Researcher: The target is a putative bacterial pre-16S rRNA nuclease: MKYLGIDWGEKRIGLALADSETKLATPFKTAGSVEEVARIVASERIDLVVLGKPISITNYQLPITNEKYNKFIVDLKSKIKARLEMVDERLSSQAADALVGHKKIKSSRDEIAAMIILQSYLDARNL

The starting minibinder is: ESEDERFDREFEELFSPEVRKEMAKLLGLKSEEEIEDYFKRLRKSIKRQGLGREYMERLRGYFVN

Here is the predicted structure of the unmutated complex.
Amino acid sequence: MKYLGIDWGEKRIGLALADSETKLATPFKTAGSVEEVARIVASERIDLVVLGKPISITNYQLPITNEKYNKFIVDLKSKIKARLEMVDERLSSQAADALVGHKKIKSSRDEIAAMIILQSYLDARNL
Amino acid sequence: ESEDERFDREFEELFSPEVRKEMAKLLGLKSEEEIEDYFKRLRKSIKRQGLGREYMERLRGYFVN
């Protein structure tokens, strides 16, 4: 069984991979669109997508961000056959910032956040 | 040198004992047994994904300078 972890953002979508044999989430890449994510789901033969809820959904910037996040969910579901589960990972961005810290260089924070989301999901399910 | 032998050599080069200790601190791995298990699983995971040196360098870069 193969897993894809997603840290969604409007411009950058962080991705992480895991499999049921190792149960280890690793950062993978950053995607720019739902179409790119859907292609990755197919090419990597993903069985389950684990999608984190962005911090902005739990903050003061609800209406527009919620609409774009919900549109991403609907669009992705229409393009993939894998199951999609959503998880509330308010602290994943903070943990990613702590790991990447002072580097501020690139989209690596998004991929680390996706790794944390996916690893937390796997650990909570006791596989 | 075979592809498997090249992968193993590059993995050991990039994830040296010193690098593994630094990564372990950031990952919260407390014992040598946890560290050994993590890197055994990491090697297996990267091989199963068909990934190579470029990925291993990028992965190390998330955790060490």
């Amino acid at each position: 069984m193969k897993y894809l972890g997603i840290d969604w953002g409007e411009k950058r979508i962080g991705l992480a991979l895991a499999d049921s044999e190792t149960k280890l989430a690793t950062p993978f890449k950053t995607a720019g669109s739902v179409e790119e994510v859907a292609r990755i789901v197919a090419s990597e033969r993903i069985d389950l997508v684990v999608l984190g809820k962005p911090i902005s959904i739990t903050n003061y910037q609800l209406p527009i961000t919620n609409e774009k996040y919900n549109k991403f969910i609907v669009d992705l579901k229409s393009k993939i056959k894998a199951r999609l589960e959503m998880v509330d990972e308010r602290l994943s961005s903070q943990a990613a910032d702590a790991l990447v810290g002072h580097k501020k260089i690139k989209s690596s924070r998004d991929e680390i956040a996706a790794m944390i989301i996916l690893q937390s999901y796997l650990d909570a399910r006791n596989l | 040198e075979s592809e498997d032998e090249r992968f193993d050599r590059e993995f050991e080069e990039l994830f040296s004992p010193e690098v593994r200790k630094e990564m372990a601190k950031l990952l919260g791995l407390k014992s040598e047994e946890e560290i050994e298990d993590y890197f055994k699983r990491l090697r297996k995971s990267i091989k199963r994904q068909g990934l190579g040196r470029e990925y291993m360098e990028r992965l190390r870069g998330y955790f060490v300078n």

Modeller: All structures and binding outcomes here come from computational prediction rather than laboratory measurement.

Researcher: The first step makes R48E and V64L in the binder. R48, in helix 3, forms a salt bridge with target D19 and touches E21; loop residue V64 has no steady contact. Is the variant likely to gain or lose affinity?

Modeller: It is predicted to lose a great deal, with no reliable bound position. Glutamate probably repels those acidic target residues, though V64L may contribute. The starting design remains the baseline.

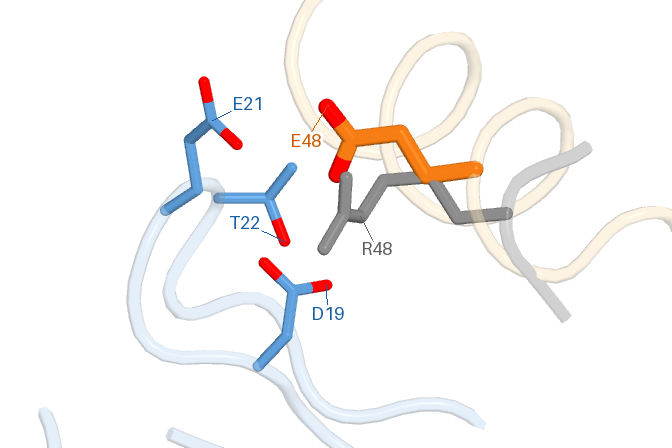
Binder R48E beside target D19, E21 and T22, with the old side chain gray, the new one orange and target residues blue. The close-ups each come from a single predicted structure, whose polar contacts are dashed; the discussion ignores those that don't recur across predictions.

Researcher: Y38, in helix 3, rests on target L24. Binder Y62, in helix 4, lies against target P27, S108, E111 and I112. True or false: Y38F with Y62N strengthens binding.

Modeller: False; predicted binding gets far weaker, and the binder's placement becomes uncertain. Asparagine is probably too small to cover the surface that the ring of Y62 spans.

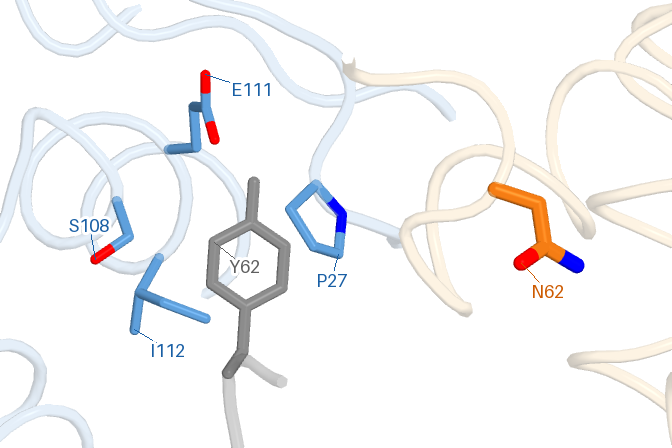
Binder Y62N, laid onto the baseline pose, with target P27, S108, E111 and I112.

Researcher: R41, in helix 3, hydrogen-bonds to the target backbone at T22 and K23. Binder Y55, in helix 4, hydrogen-bonds to target T26 and the P27 backbone. What happens with R41M and Y55R?

Modeller: Predicted binding deteriorates sharply, and no dependable complex emerges. Methionine cannot donate arginine's hydrogen bonds, and a flexible arginine may not reproduce tyrosine's geometry. Either could matter.

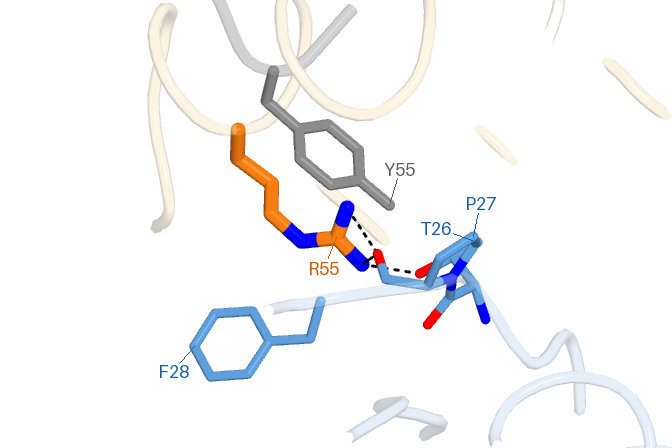
Binder Y55R with target T26, P27 and F28.

Researcher: In helix 3, L42 touches target L24, and Q49 touches target L17. What's the verdict on L42E with Q49Y?

Modeller: Unfavorable: much weaker predicted binding, without a settled pose. Putting a charge against a target leucine is plausibly costly, and the tyrosine's effect cannot be separated from that.

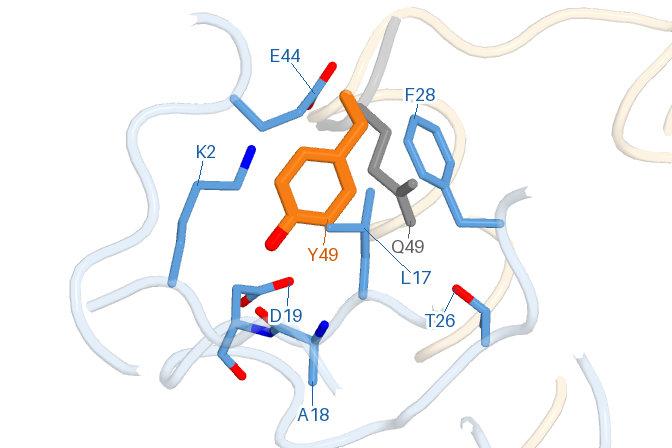
Binder Q49Y, laid onto the baseline pose, with target K2, L17, A18 and D19.

Researcher: R58, in helix 4, hydrogen-bonds to the backbone of target F28. If the baseline acquires R58L along with R48E, replacing the partner of target D19, which way would binding move?

Modeller: Steeply downward in the prediction, with the binder's position unresolved. Both R48E variants fare badly, which fits charge repulsion, although neither isolates it.

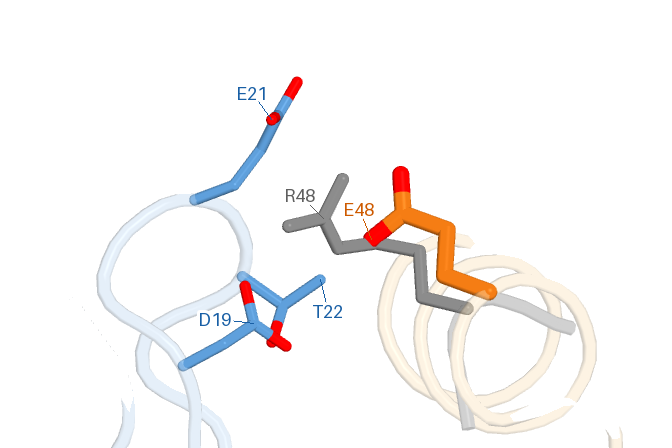
Binder R48E, laid onto the baseline pose, with target D19, E21 and T22.

Researcher: Y38 contacts target L24, while binder F63, in helix 4, contacts target I112. Assess whether Y38F with F63K gains or loses affinity.

Modeller: It is expected to lose heavily, and its contacts cannot be read reliably. Lysine probably suits a nonpolar isoleucine poorly. Losing the Y38 hydroxyl might also hurt.

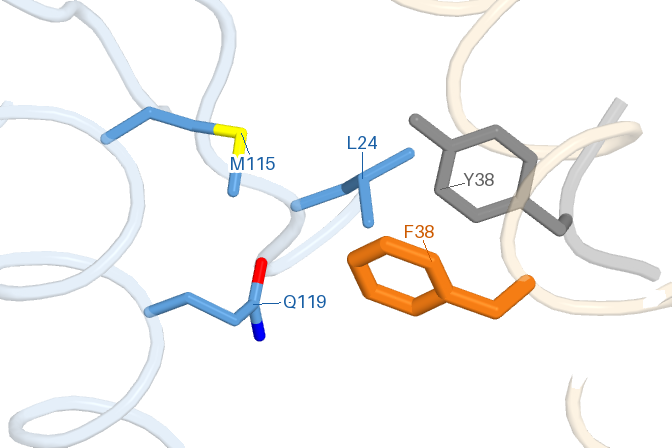
Binder Y38F with target L24, M115 and Q119.

Researcher: In helix 4, L59 sits against target P27, and binder G61 has no consistent partner. True or false: L59I with G61Y strengthens binding.

Modeller: False; modelled binding gets weaker, and the pose is uncertain. Isoleucine branches nearer the backbone and may fit the proline less well, or the added tyrosine may be too bulky.

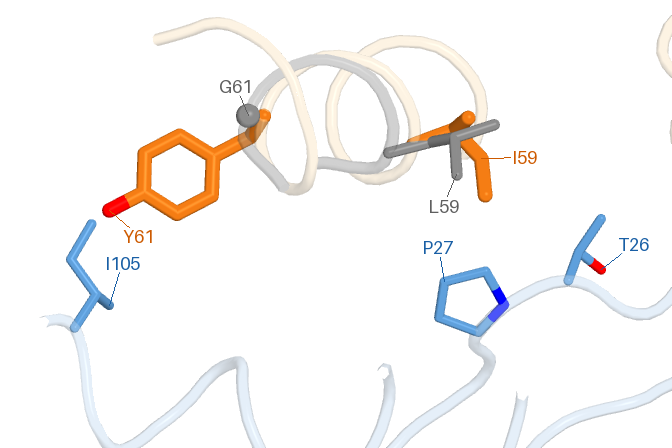
Binder L59I and G61Y with target T26, P27 and I105.

Researcher: R41 and R58 both hydrogen-bond to the target backbone. What happens when the binder carries R41H and R58K?

Modeller: Computed binding deteriorates greatly, leaving no trustworthy arrangement. Lysine keeps the charge, but both replacements are shorter than arginine and may not reach the same backbone oxygens.

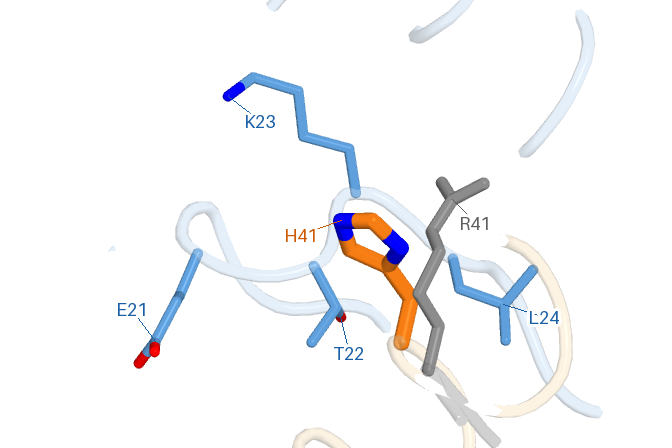
Binder R41H with target E21, T22, K23 and L24.

Researcher: What's the verdict on R41F with R48N, replacing the arginines that bond to the target's T22 and K23 backbone and to D19?

Modeller: Unfavorable: far weaker predicted binding, with no clear docking position. Phenylalanine offers no side-chain hydrogen bonds and asparagine no salt bridge, and perhaps neither fits well enough to compensate.

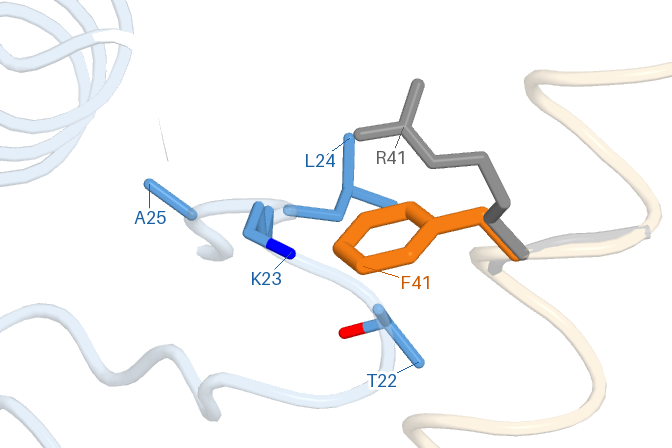
Binder R41F, laid onto the baseline pose, with target T22, K23, L24 and A25.

Researcher: L26, in helix 2, leans on target L99, and binder R48 still meets target D19 and E21. If the baseline acquires L26H and R48L, where would binding go?

Modeller: Upward, by prediction, so this becomes the baseline. H26 only grazes target L99, and L48 lies against target E21 without the salt bridge. These reduced contacts don't explain the gain. Leucine may suit the helix and the carbon stretch of the glutamate, but neither substitution can take sole credit.

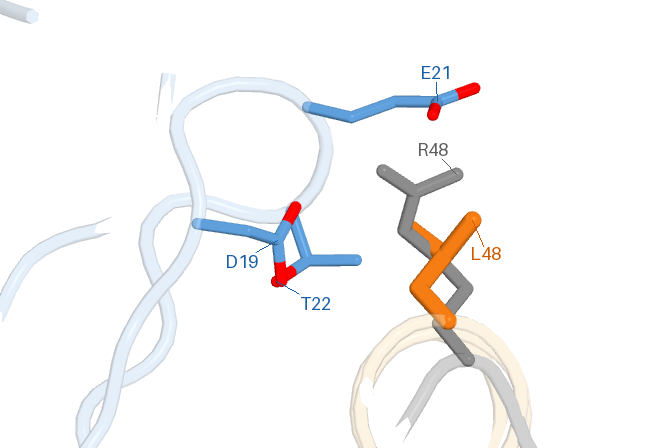
Binder R48L with target D19, E21 and T22.

Researcher: On that baseline, Y38 touches target L24 and Q49 touches target L17. Is Y38W with Q49E likely to gain or lose affinity?

Modeller: A large loss is predicted. W38 keeps the contact with L24. Binder E49 forms a salt bridge with target K2 but also sits near target D19 and E44, whose repulsion may outweigh it.

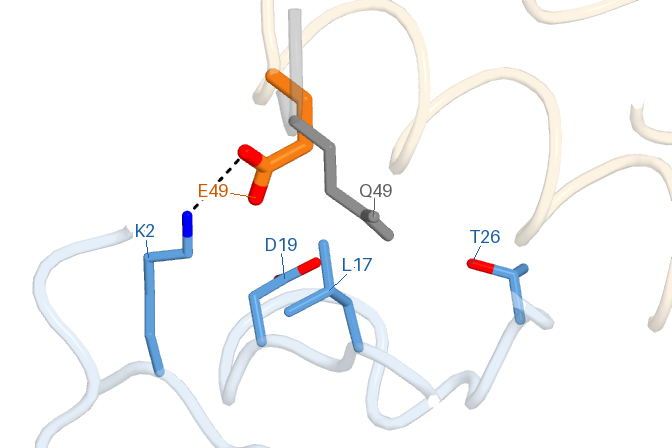
Binder Q49E with target K2, L17, D19 and T26.

Researcher: In helix 3, L42 meets target L24 and S45 meets target T22. True or false: L42I with S45D strengthens binding.

Modeller: False; computed binding is much weaker, with no convincing pose. Aspartate brings negative charge toward an already acidic stretch of target, and isoleucine's shape may disturb the fit against L24.

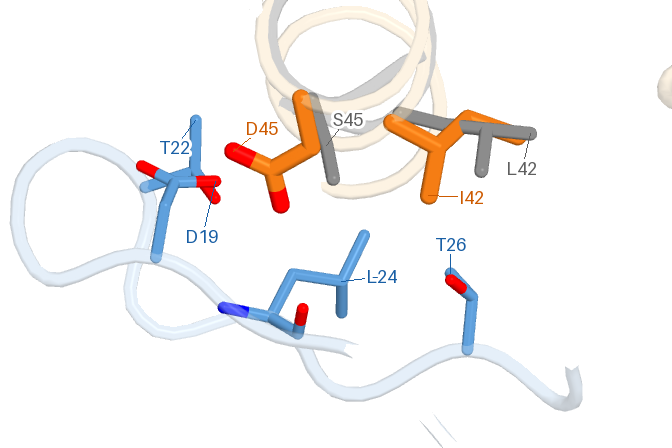
Binder S45D and L42I, laid onto the baseline pose, with target D19, T22, L24 and T26.

Researcher: H26 brushes target L99, and R41 bonds to the backbone of target T22 and K23. What happens with H26L and R41L?

Modeller: Predicted binding stays about level, so the baseline is kept. L26 now touches target H102 and K103, and L41 touches target T22. Binder Y62 gains a hydrogen bond to the target's F28 backbone but loses contact with I112. The new contacts may offset the lost ones, so R41 appears replaceable in this setting.

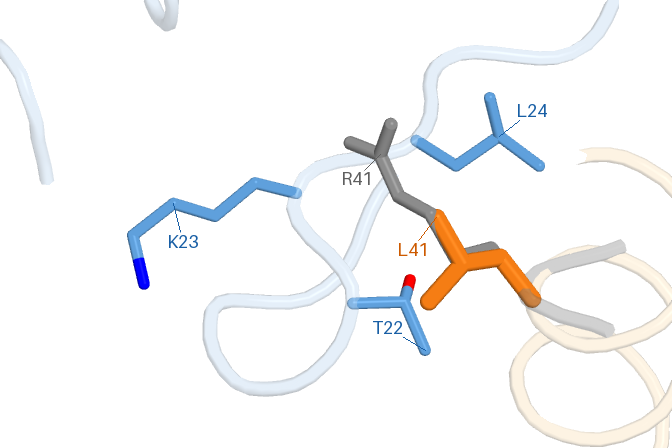
Binder R41L with target T22, K23 and L24.

Researcher: L48 rests on target E21, and in this baseline the backbone of G61 hydrogen-bonds to target K103. What's the verdict on L48R with G61N?

Modeller: Unfavorable: weaker modelled binding. R48 regains the salt bridge to target D19 and still touches E21, while N61 has no steady contact. Either leucine is better at 48, or losing glycine costs more than the bridge returns, or both.

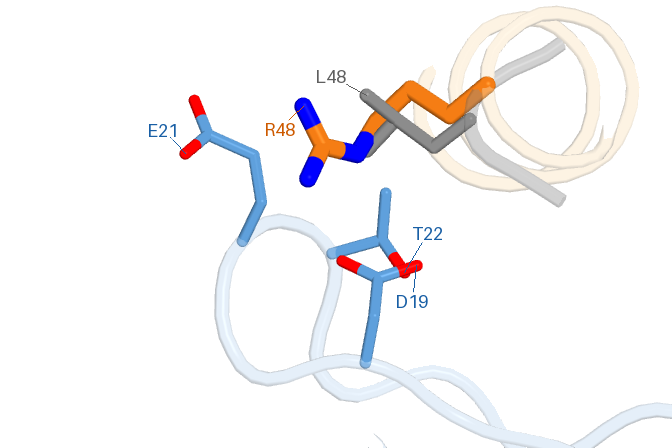
Binder L48R with target D19, E21 and T22.

Researcher: Suppose the baseline acquires L48P and Q49E, at the positions touching target E21 and L17. Which way would binding move?

Modeller: Far downward, according to the prediction, and the binder cannot be placed with confidence. Proline probably disrupts helix 3, while glutamate at 49 may again meet repulsion.

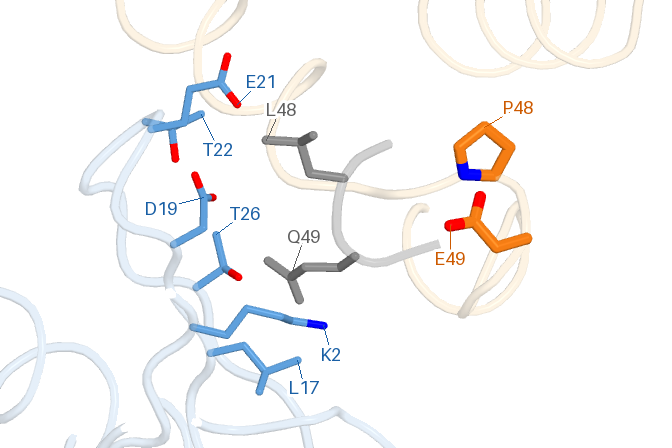
Binder L48P and Q49E, laid onto the baseline pose, with target K2, L17, D19 and E21.

Researcher: Y55 hydrogen-bonds to target T26 and P27, and R58 to target F28. Assess whether Y55L with R58K gains or loses affinity.

Modeller: It is expected to lose substantially, with no well-defined complex. Leucine lacks both the ring and the hydroxyl. Both replacements of Y55 accompany large losses, suggesting that its bonds matter, though the same holds for both appearances of R58K.

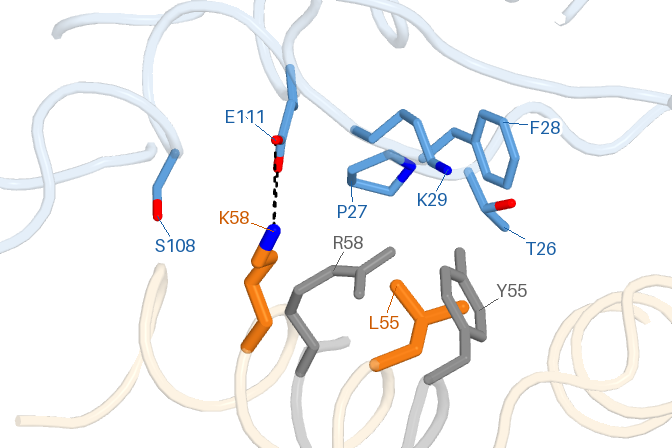
Binder R58K and Y55L with target T26, P27, F28 and K29.

Researcher: G61 bonds to target K103. Binder Y62 covers target P27, S108, E111 and I112, and hydrogen-bonds to E111. True or false: G61Q with Y62R strengthens binding.

Modeller: False; predicted binding weakens greatly, and the pose is unreliable. Arginine could in principle pair with E111, but probably cannot replace the ring's broad packing. Losing glycine may add to the cost.

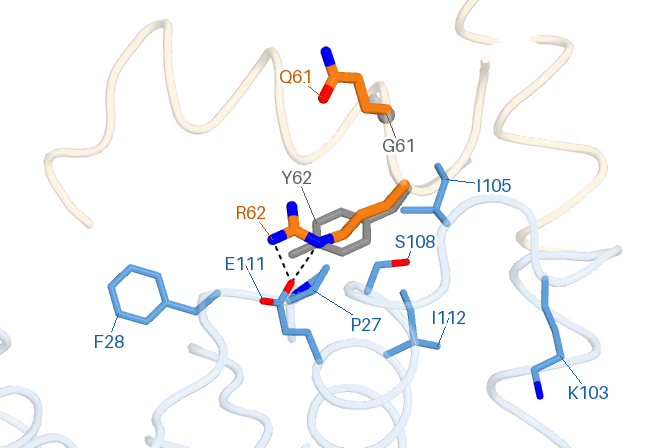
Binder Y62R and G61Q with target P27, K103, S108, E111 and I112.

Researcher: Binder S16 lies in a loop without steady target contact, and Q49 touches target L17. What happens with S16P and Q49F?

Modeller: Predicted binding improves greatly, making this the baseline. F49 spreads across target K2, L17, A18 and D19, while P16 has no steady contact. Binder Y62 gains a backbone-to-backbone hydrogen bond with target G101, and N65 reaches target H102. Binder S45, L48 and G61 lose their respective contacts with target T22, E21 and K103. The ring plausibly helps by covering the target's strands without adding charge, though proline may contribute by stiffening the loop.

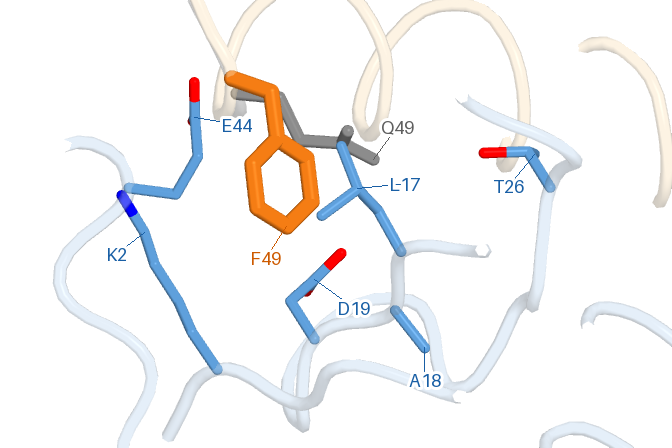
Binder Q49F with target K2, L17, A18 and D19.

Researcher: R41 now touches target L24 as well as bonding to T22 and K23, and binder F49 covers that strand patch. What's the verdict on R41A with F49Y?

Modeller: Unfavorable: much weaker computed binding, with no secure placement. Alanine gives up the arginine's bonds and most of its bulk, and tyrosine's hydroxyl may be hard to accommodate. Their effects cannot be separated.

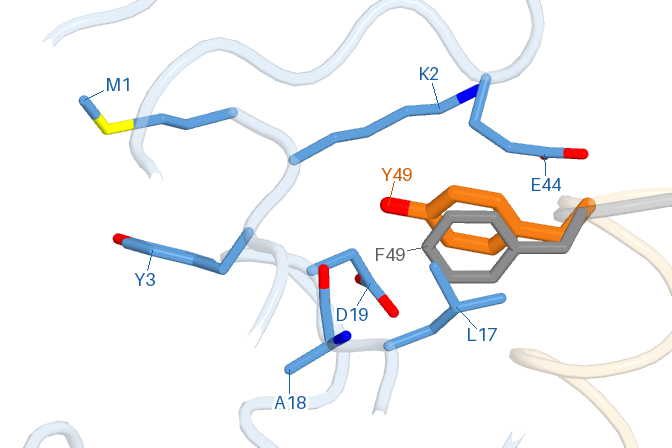
Binder F49Y, laid onto the baseline pose, with target K2, L17, D19 and E44.

Researcher: Which design comes out best overall?

Modeller: The one carrying S16P, L26H, R48L and Q49F. It has a confidently modelled interface and is predicted to bind far better than the start: ESEDERFDREFEELFPPEVRKEMAKHLGLKSEEEIEDYFKRLRKSIKLFGLGREYMERLRGYFVN

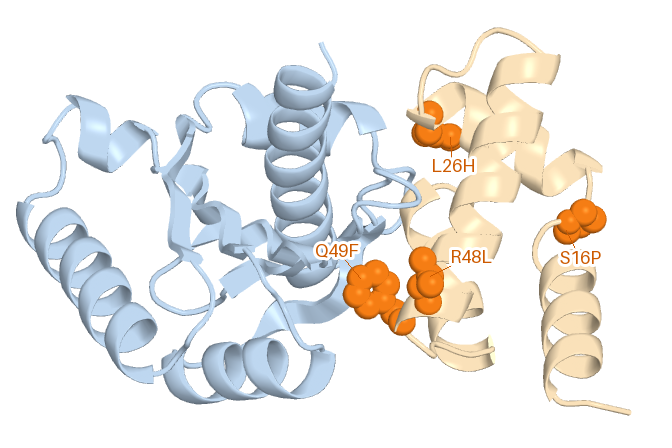
The final complex, with the target pale blue, the binder pale orange and side chains that differ from the start as orange spheres.

Researcher: What does this target want from a binder?

Modeller: The predictions favor an interface carried by helices 3 and 4, though paired substitutions make each preference an inference. On helix 3, they favor phenylalanine at 49 over the target's L17 patch, and leucine at 48 beside target D19, even though arginine offers a salt bridge there. Binder Y38 and L42 supply nonpolar surface for target L24, and K44 pairs with target E21. Position 41 suits arginine reaching the target backbone, with leucine a possible alternative.

On helix 4, they favor tyrosine at 55 for hydrogen bonds to target T26 and P27, leucine at 59 against that proline, and aromatic rings at 62 and 63 around target I112. They argue against acidic residues at 42, 45, 48 and 49, proline within helix 3, and trading the helix 4 rings for smaller or charged side chains. Keeping R58 and G61 is also the safer choice.